# Shaping a nanobody against FlgN

How can a nanobody grip a surface that mixes oily and polar chemistry? This site on the flagellar protein FlgN, from Cytophagales, sets helical leucines among charged and hydrogen-bonding side chains, alongside a proline-rich loop. A binder has to cover nonpolar surface without leaving buried polar groups unpaired.

All structures here are predictions, and every outcome comes from scoring those predicted interfaces, with nothing measured.

Target sequence: MQPRPLPALQQLQQLHDQLLGLSAYLAADQQVMLRLCREAPAELTRLAGLGLTEGWRRQVRASQELLELACREAAQPQPQWQLVLSALKGALYPWAHLPPPRREPFNPVGPHF

Starting nanobody: QVQLVESGGGPVEAGGSLRLSCAASGRYIEHFLLAWFRQAPGKEREFLSVLRWSDGSASIADSVKGRFTMSRDPAKITVYLQMNGLKPEDTAVYYCAANIGWPGIDPRDPSNYNDWGQGTQVTVSS

Here is the predicted structure of the unmutated complex.
Amino acid sequence: MQPRPLPALQQLQQLHDQLLGLSAYLAADQQVMLRLCREAPAELTRLAGLGLTEGWRRQVRASQELLELACREAAQPQPQWQLVLSALKGALYPWAHLPPPRREPFNPVGPHF
Amino acid sequence: QVQLVESGGGPVEAGGSLRLSCAASGRYIEHFLLAWFRQAPGKEREFLSVLRWSDGSASIADSVKGRFTMSRDPAKITVYLQMNGLKPEDTAVYYCAANIGWPGIDPRDPSNYNDWGQGTQVTVSS
Repeated sequence: MQPRPLPALQQLQQLHDQLLGLSAYLAADQQVMLRLCREAPAELTRLAGLGLTEGWRRQVRASQELLELACREAAQPQPQWQLVLSALKGALYPWAHLPPPRREPFNPVGPHF
Repeated sequence: QVQLVESGGGPVEAGGSLRLSCAASGRYIEHFLLAWFRQAPGKEREFLSVLRWSDGSASIADSVKGRFTMSRDPAKITVYLQMNGLKPEDTAVYYCAANIGWPGIDPRDPSNYNDWGQGTQVTVSS
């Protein structure tokens, strides 16, 4: 029997899929980013409550910080939508592309960079 | 958002050295990649190097490996490009650029960088 995916992890992966192909310059895509800013925090909080490993907890905290950045920027009168999009990608990508426990997502000596 | 100011450019003789600086500021610097690009007149911007701020690890483009190195000073929130063995073909405007990093980002693509400095001119004479 395969391990069942965590519901919060499944939801974050679905939110990440909605980022695929978005443009920071299209109003419709900006609305998608706003919705992600509203929906993602609860899922990250659920993952934080699981407390699986220290590496897991550190990654949740990093995602939470980037999501906070995205949400604050998106709430500005004239948001820098490229920054919002980049921060959302940084917050959500680790959960769609979980690395092995001994690899870090931002290691510059890794397979890509 | 990160604000970037380059300095250290200028004229230099072939075979000489320069160290470029890029002073950075911003709240979320720990999540950022900082990169050096250059652009000669009439050419596309060329990737030179990138550094991950969180741990200072860096990568250098093959075309300048062995001559250029990238580093940081965390106390000054500054990255450097040390350029040795300079050649006339190194003449260009050198730019510092920044963006939030994620594992799938291609650091060589200028379109992945939201924040750019104004650039500093390096001119290498024969």

Numbering is sequential along each chain and follows no antibody scheme. Each round makes substitutions in the current lead, the best binder so far.

## CDR1, CDR2 and the base of CDR3

Problem, round 1: Binder Leu33 in CDR1 has no stable target contact, while Asn114 in CDR3 rests against target Gln82. What does L33Y/N114F do?

Solution: The variant underperforms in silico and is dropped. The model cannot place it reliably, so contacts offer no explanation.

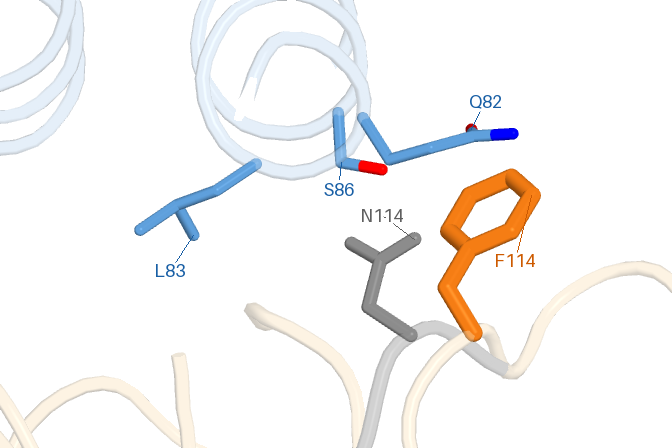
N114F beside target Gln82, Leu83 and Ser86, with the old side chain gray, the new one orange and target residues blue. The close-ups each come from a single predicted structure, whose polar contacts are dashed; the text goes by what most predictions agree on, which may be fewer bonds.

Problem, round 2: Binder Tyr28 touches target Leu69 and hydrogen-bonds to Arg72, binder Arg52 grazes target Phe106, and binder Ile100 lies against target Leu66, Leu69, Ser86 and Ala87. How does Y28D/R52L/I100T fare?

Solution: It is inferior by the score, and its placement is uncertain. Aspartate and threonine may cover the target's leucines poorly, though no substitution is tested alone.

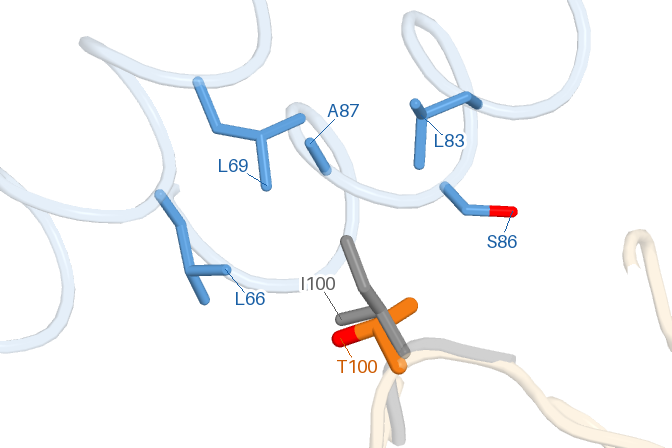
I100T, laid onto the earlier pose, with target Leu66, Leu69, Leu83, Ser86 and Ala87.

Problem, round 3: Binder Tyr28 meets target Leu69 and Arg72, whereas Asp55 and Ala58 in CDR2 have no lasting partners. What follows from Y28G/D55G/A58V?

Solution: By the model, this design is less likely to bind. No dependable arrangement emerges. Losing the tyrosine ring is a plausible cause, but the CDR2 changes could also matter.

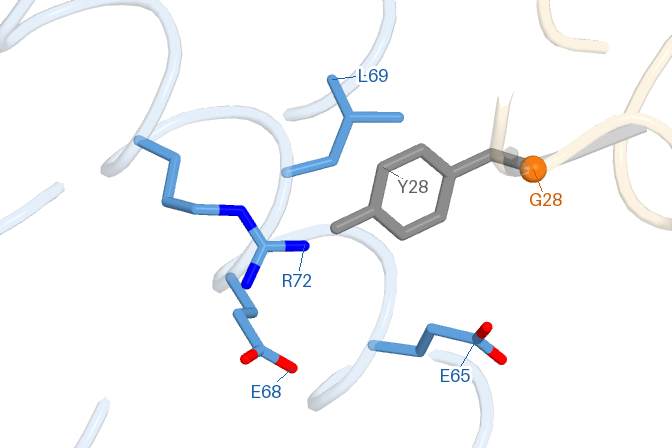
Y28G, laid onto the earlier pose, near target Glu65, Glu68, Leu69 and Arg72.

Problem, round 4: Binder Asn114 sits against target Gln82. What does N114F do alone?

Solution: Binding is predicted to be weaker, so the starting design remains the current lead. The complex is too uncertain to show why.

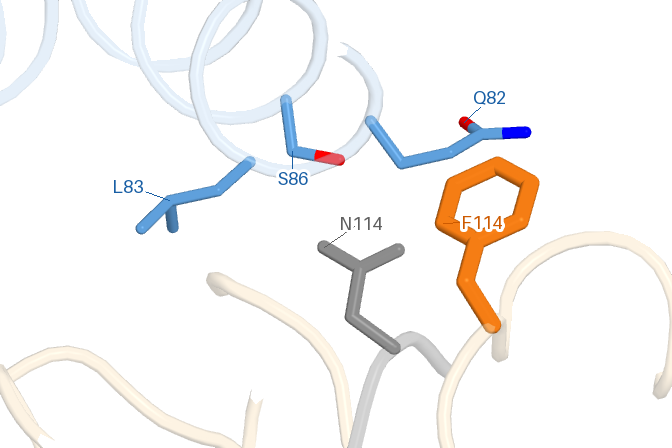
N114F with target Gln82, Leu83 and Ser86.

Problem, round 5: In CDR3, Gly101 has no stable contact, Ser111 brushes target Gln82, and binder Asn114 rests on that same glutamine. What comes of G101Y/S111Q/N114F?

Solution: The combination is superior by the score and becomes the current lead. Binder Phe114 lies against target Leu83, binder Tyr101 skims target Gly90 and Asn107, and binder Gln111 grazes target Gln82. As the nanobody shifts, its Arg27 gains a salt bridge to target Glu68, while its His31 and Trp102 leave target Glu65 and Tyr93, respectively. A phenyl ring suits leucine, but N114F alone underperforms, so the gain presumably requires one or both companion changes.

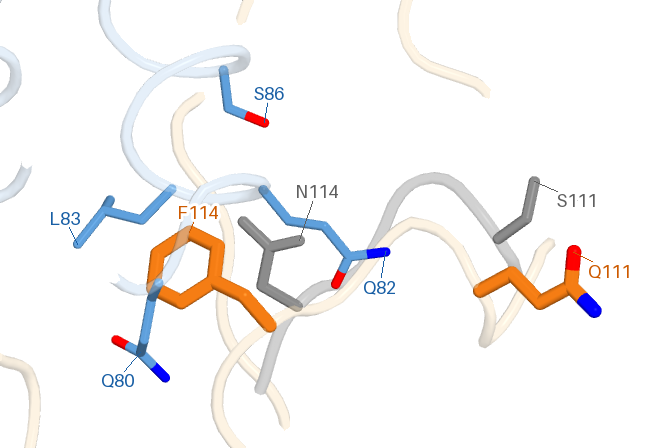
N114F and S111Q with target Gln80, Gln82, Leu83 and Ser86.

## CDR3 and CDR1 along the target helices

Problem, round 6: Pro103 in CDR3 leans on target Tyr93. What is the effect of P103N?

Solution: The variant is predicted to bind more tightly and is carried forward. Binder Asn103 hydrogen-bonds to target Gln59. The pose adjusts, and target Glu73 gains a salt bridge from binder Arg27 and a hydrogen bond from binder Tyr28. That arginine leaves target Glu68 and the like-charged Arg72, while binder Gln1 adds a backbone hydrogen bond to target Gln80. Asparagine offers a side-chain amide and a freer backbone, which probably permit better polar pairing across the interface.

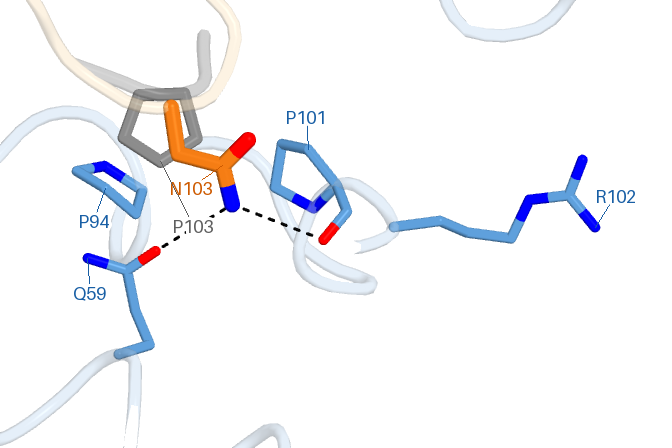
P103N, with the old binder laid onto the new pose, near target Gln59, Pro94, Pro101 and Arg102.

Problem, round 7: Phe32 in CDR1 covers target Leu83. How does F32E fare?

Solution: It is far less likely to bind, by the model, which finds no trustworthy pose. A carboxylate is costly to bury against leucine, a likely reason for the decline.

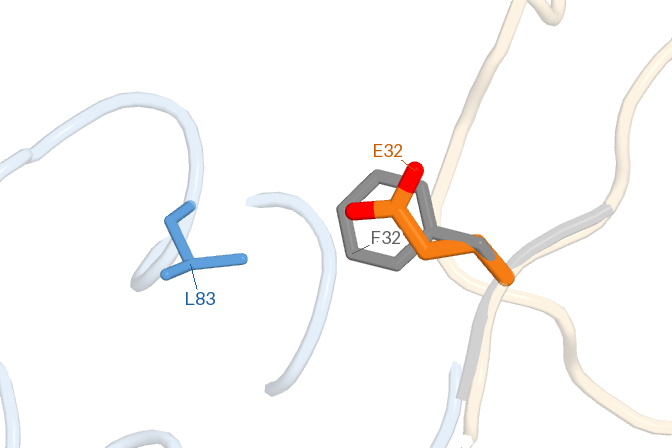
F32E, laid onto the earlier pose, beside target Leu83.

Problem, round 8: Asp109 in CDR3 makes no persistent target contact. What does D109N do?

Solution: The two designs are about level by the score, and the current lead keeps aspartate. Binder Asn109 also lacks a partner, suggesting that this charge matters little to the interface.

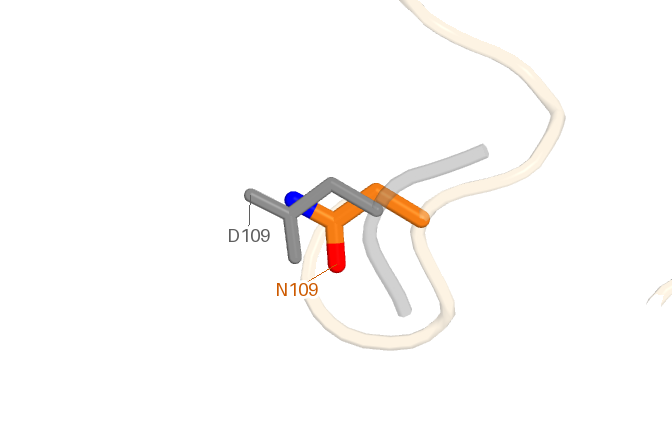
D109N, with no target residue close enough to draw.

Problem, round 9: Binder Leu34 in CDR1 has no stable contact, and binder Asn103 hydrogen-bonds to target Gln59. What follows from L34I/N103P?

Solution: The pair underperforms badly in silico. The nanobody adopts a different pose, with its Pro103 back against target Tyr93. Undoing round 6 probably contributes, although L34I may share the responsibility.

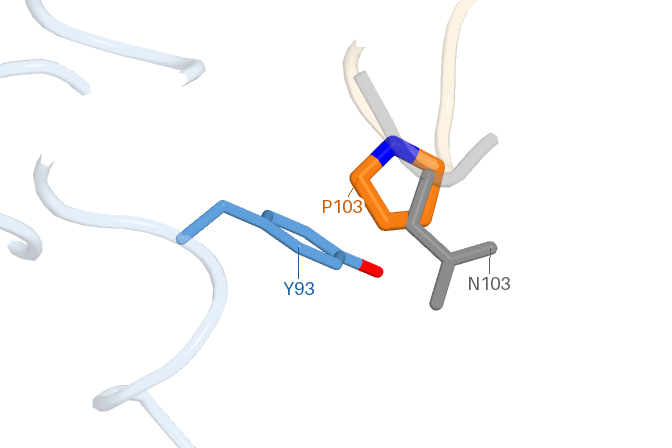
N103P, with the old binder laid onto the new pose, beside target Tyr93.

Problem, round 10: Arg27 in CDR1 forms a salt bridge with target Glu73. What happens with R27Y?

Solution: Predicted binding is much weaker, and the model settles on no clear placement. Neutral tyrosine cannot supply the charge pairing, which appears important here.

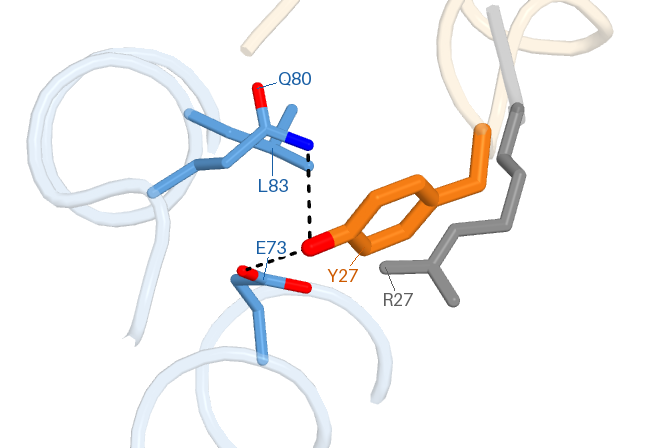
R27Y with target Glu73, Gln80 and Leu83.

Problem, round 11: Binder Leu33 and Ala58 lack steady partners, while binder Asn103 bonds to target Gln59. How does L33Y/A58L/N103P compare?

Solution: It is far inferior by the score. Its contacts cannot be read reliably, but the result fits a cost for losing the asparagine, without isolating it.

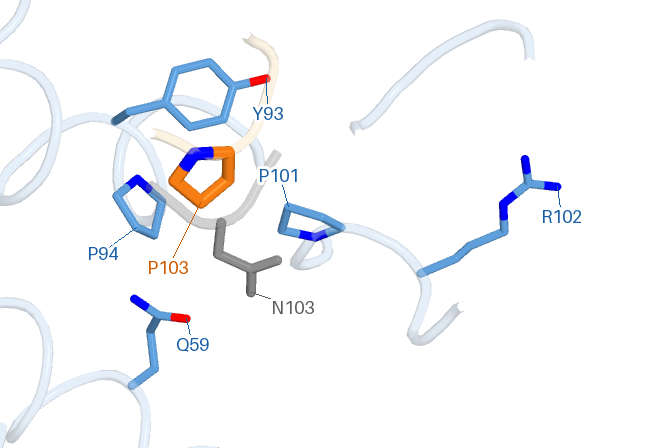
N103P near target Gln59, Tyr93, Pro94, Pro101 and Arg102.

Problem, round 12: In CDR3, Ile100 nestles against target Leu66, Leu83, Ser86 and Ala87. Binder Gly104 makes a backbone hydrogen bond to target Tyr93, and binder Asp106 has no stable contact. What does I100P/G104T/D106S do?

Solution: The model rates it much less likely to bind and gives no reliable complex. Proline may sacrifice nonpolar coverage and distort the loop, though the individual effects cannot be separated.

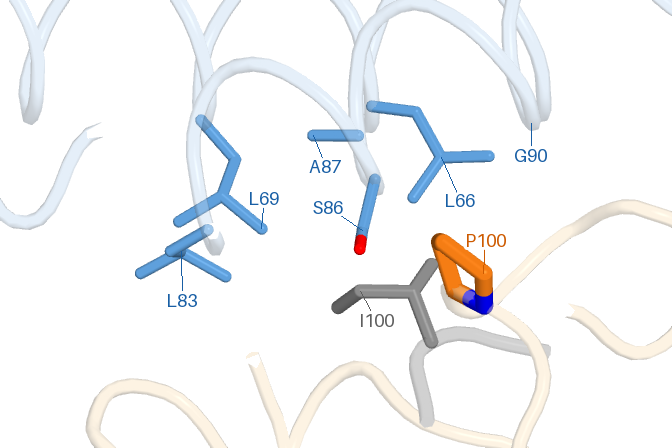
I100P among target Leu66, Leu69, Leu83, Ser86, Ala87 and Gly90.

Problem, round 13: Asn99 in CDR3 hydrogen-bonds to target Ser86. What is the effect of N99G?

Solution: This substitution underperforms in silico, leaving the round 6 design as the current lead. Glycine makes no lasting contact, and the shifted binder loses its backbone hydrogen bond to target Gln80, its salt bridge to Glu73 and its hydrogen bond to Gln59. The asparagine seems to hold the wider interface in register.

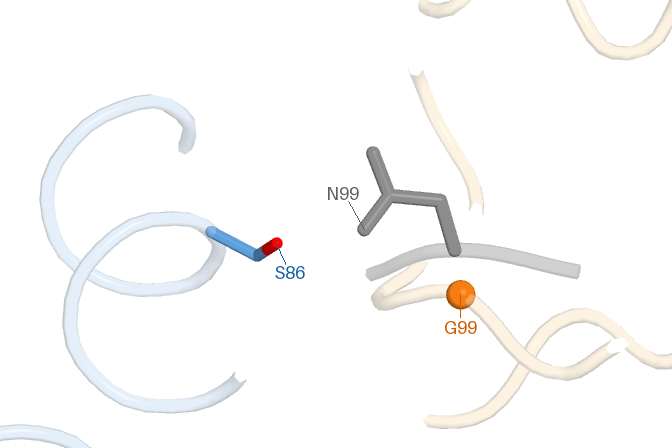
N99G beside target Ser86.

## CDR3, CDR2 and the target's proline-rich loop

Problem, round 14: Binder Gly104 bonds through its backbone to target Tyr93, and binder Pro107 touches target Pro108. What comes of G104F/P107F?

Solution: It outperforms the current lead in silico and replaces it. Binder Phe104 settles among target Pro94, Pro100, Pro101, Asn107, Pro108, Gly110 and Pro111, with a backbone hydrogen bond to that asparagine. Binder Phe107 meets target Phe106. In the shifted pose, binder Asn103 reaches target Pro108, while binder His31 leaves target Leu66. Aromatic faces pair well with proline rings and with each other, which likely explains the pair's advantage.

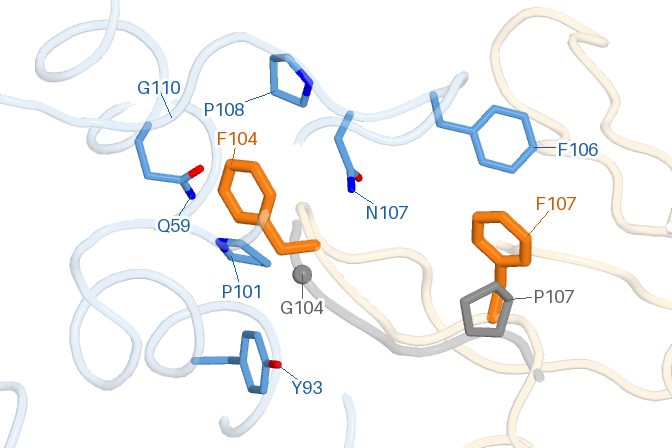
G104F and P107F with target residues including Tyr93, Pro101, Phe106, Asn107 and Pro108.

Problem, round 15: Binder Ala58 grazes target Phe106, while binder Asn99 bonds to target Ser86. Binder Asn103 bonds to target Gln59 and touches Pro108. How does A58L/N99G/N103P fare?

Solution: Weaker binding is predicted. Binder Leu58 still only brushes target Phe106, binder Gly99 has no partner, and binder Pro103 rests on target Tyr93 and Pro111. The nanobody moves, and its Arg27 trades target Glu73 for Glu68, again approaching the positive Arg72. Losing both asparagines plausibly unravels the polar network, consistent with rounds 6 and 13.

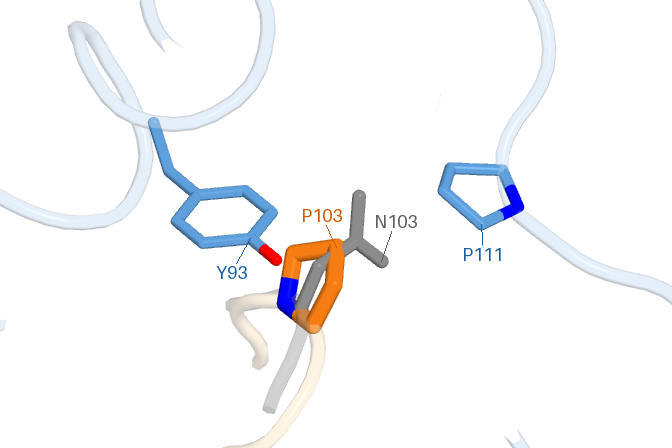
N103P, with the old binder laid onto the new pose, near target Tyr93 and Pro111.

Problem, round 16: Binder Asn99 bonds to target Ser86, binder Trp102 covers target Gly90 and Tyr93, and binder Phe114 now touches target Gln82. What does N99V/W102F/F114D do?

Solution: By the score, it is greatly inferior. Binder Val99 has no stable contact, though Phe102 keeps the tryptophan's partners and Asp114 takes up a hydrogen bond to target Ser86. The binder gains some contact with target Ala87 and Gln59, but its Phe104 loses target Pro101. The new bond apparently cannot offset the missing amide and reduced aromatic surface, though each substitution's share is unknown.

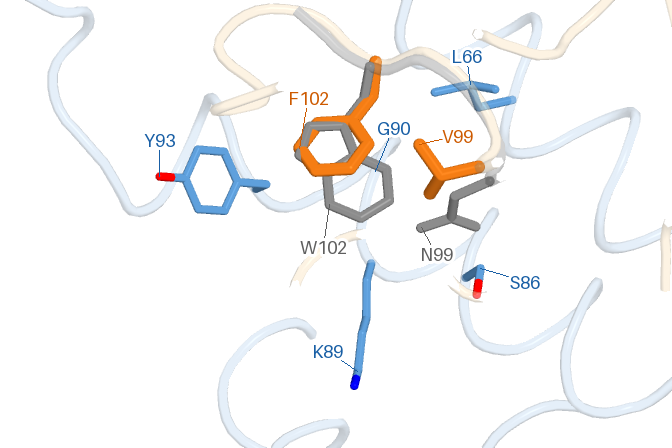
W102F and N99V with target Leu66, Ser86, Lys89, Gly90 and Tyr93.

Problem, round 17: Arg52 in CDR2 lies against target Phe106, and binder Asn103 engages target Gln59 and Pro108. What follows from R52K/N103P?

Solution: This variant is predicted to bind far more weakly. Binder Lys52 retains target Phe106, but binder Pro103 meets target Pro105, and the shift pulls binder Phe104 off target Pro94 and Pro100. Proline may cost the hydrogen bond and misalign the neighboring ring, although an effect of lysine is not excluded.

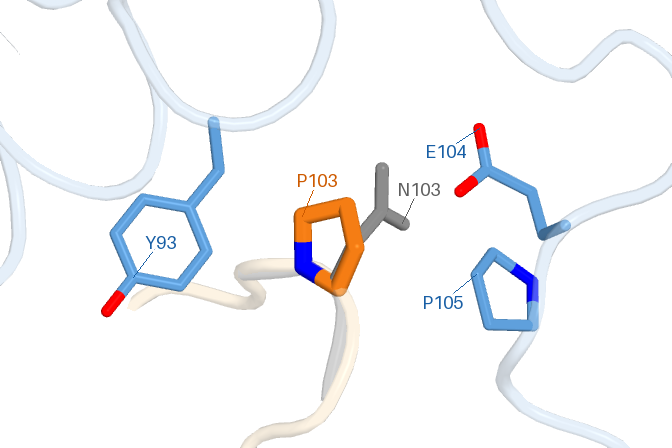
N103P, with the old binder laid onto the new pose, near target Tyr93, Glu104 and Pro105.

## The whole interface

The best design comes from round 14 and carries G101Y/P103N/G104F/P107F/S111Q/N114F. It is far superior to the start by the score, and its interface is predicted with moderate confidence.

Final sequence: QVQLVESGGGPVEAGGSLRLSCAASGRYIEHFLLAWFRQAPGKEREFLSVLRWSDGSASIADSVKGRFTMSRDPAKITVYLQMNGLKPEDTAVYYCAANIYWNFIDFRDPQNYFDWGQGTQVTVSS

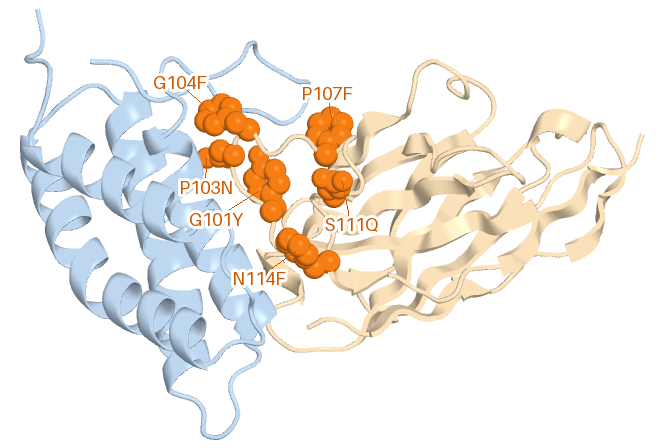
The final complex, with the target pale blue, the binder pale orange and side chains that differ from the start as orange spheres.

Along the helices, the predictions favor nonpolar cover for target Leu69 and Leu83, provided by binder Tyr28, Phe32 and Ile100. They also favor well-placed polar partners: positive binder Arg27 for target Glu73, and the amides of binder Asn99 and Asn103 for target Ser86 and Gln59. Binder Trp102 and Phe114 add aromatic contact, though neither is shown to help on its own.

At the target's loop, the favored pair is a ring at binder position 104 among the prolines and another at 107 against target Phe106. The predictions argue against an acid at binder position 32, tyrosine at 27, glycine at 99 and proline at 103. Less certainly, since the evidence comes from combined substitutions, they also discourage giving up the large side chains at 28 and 100.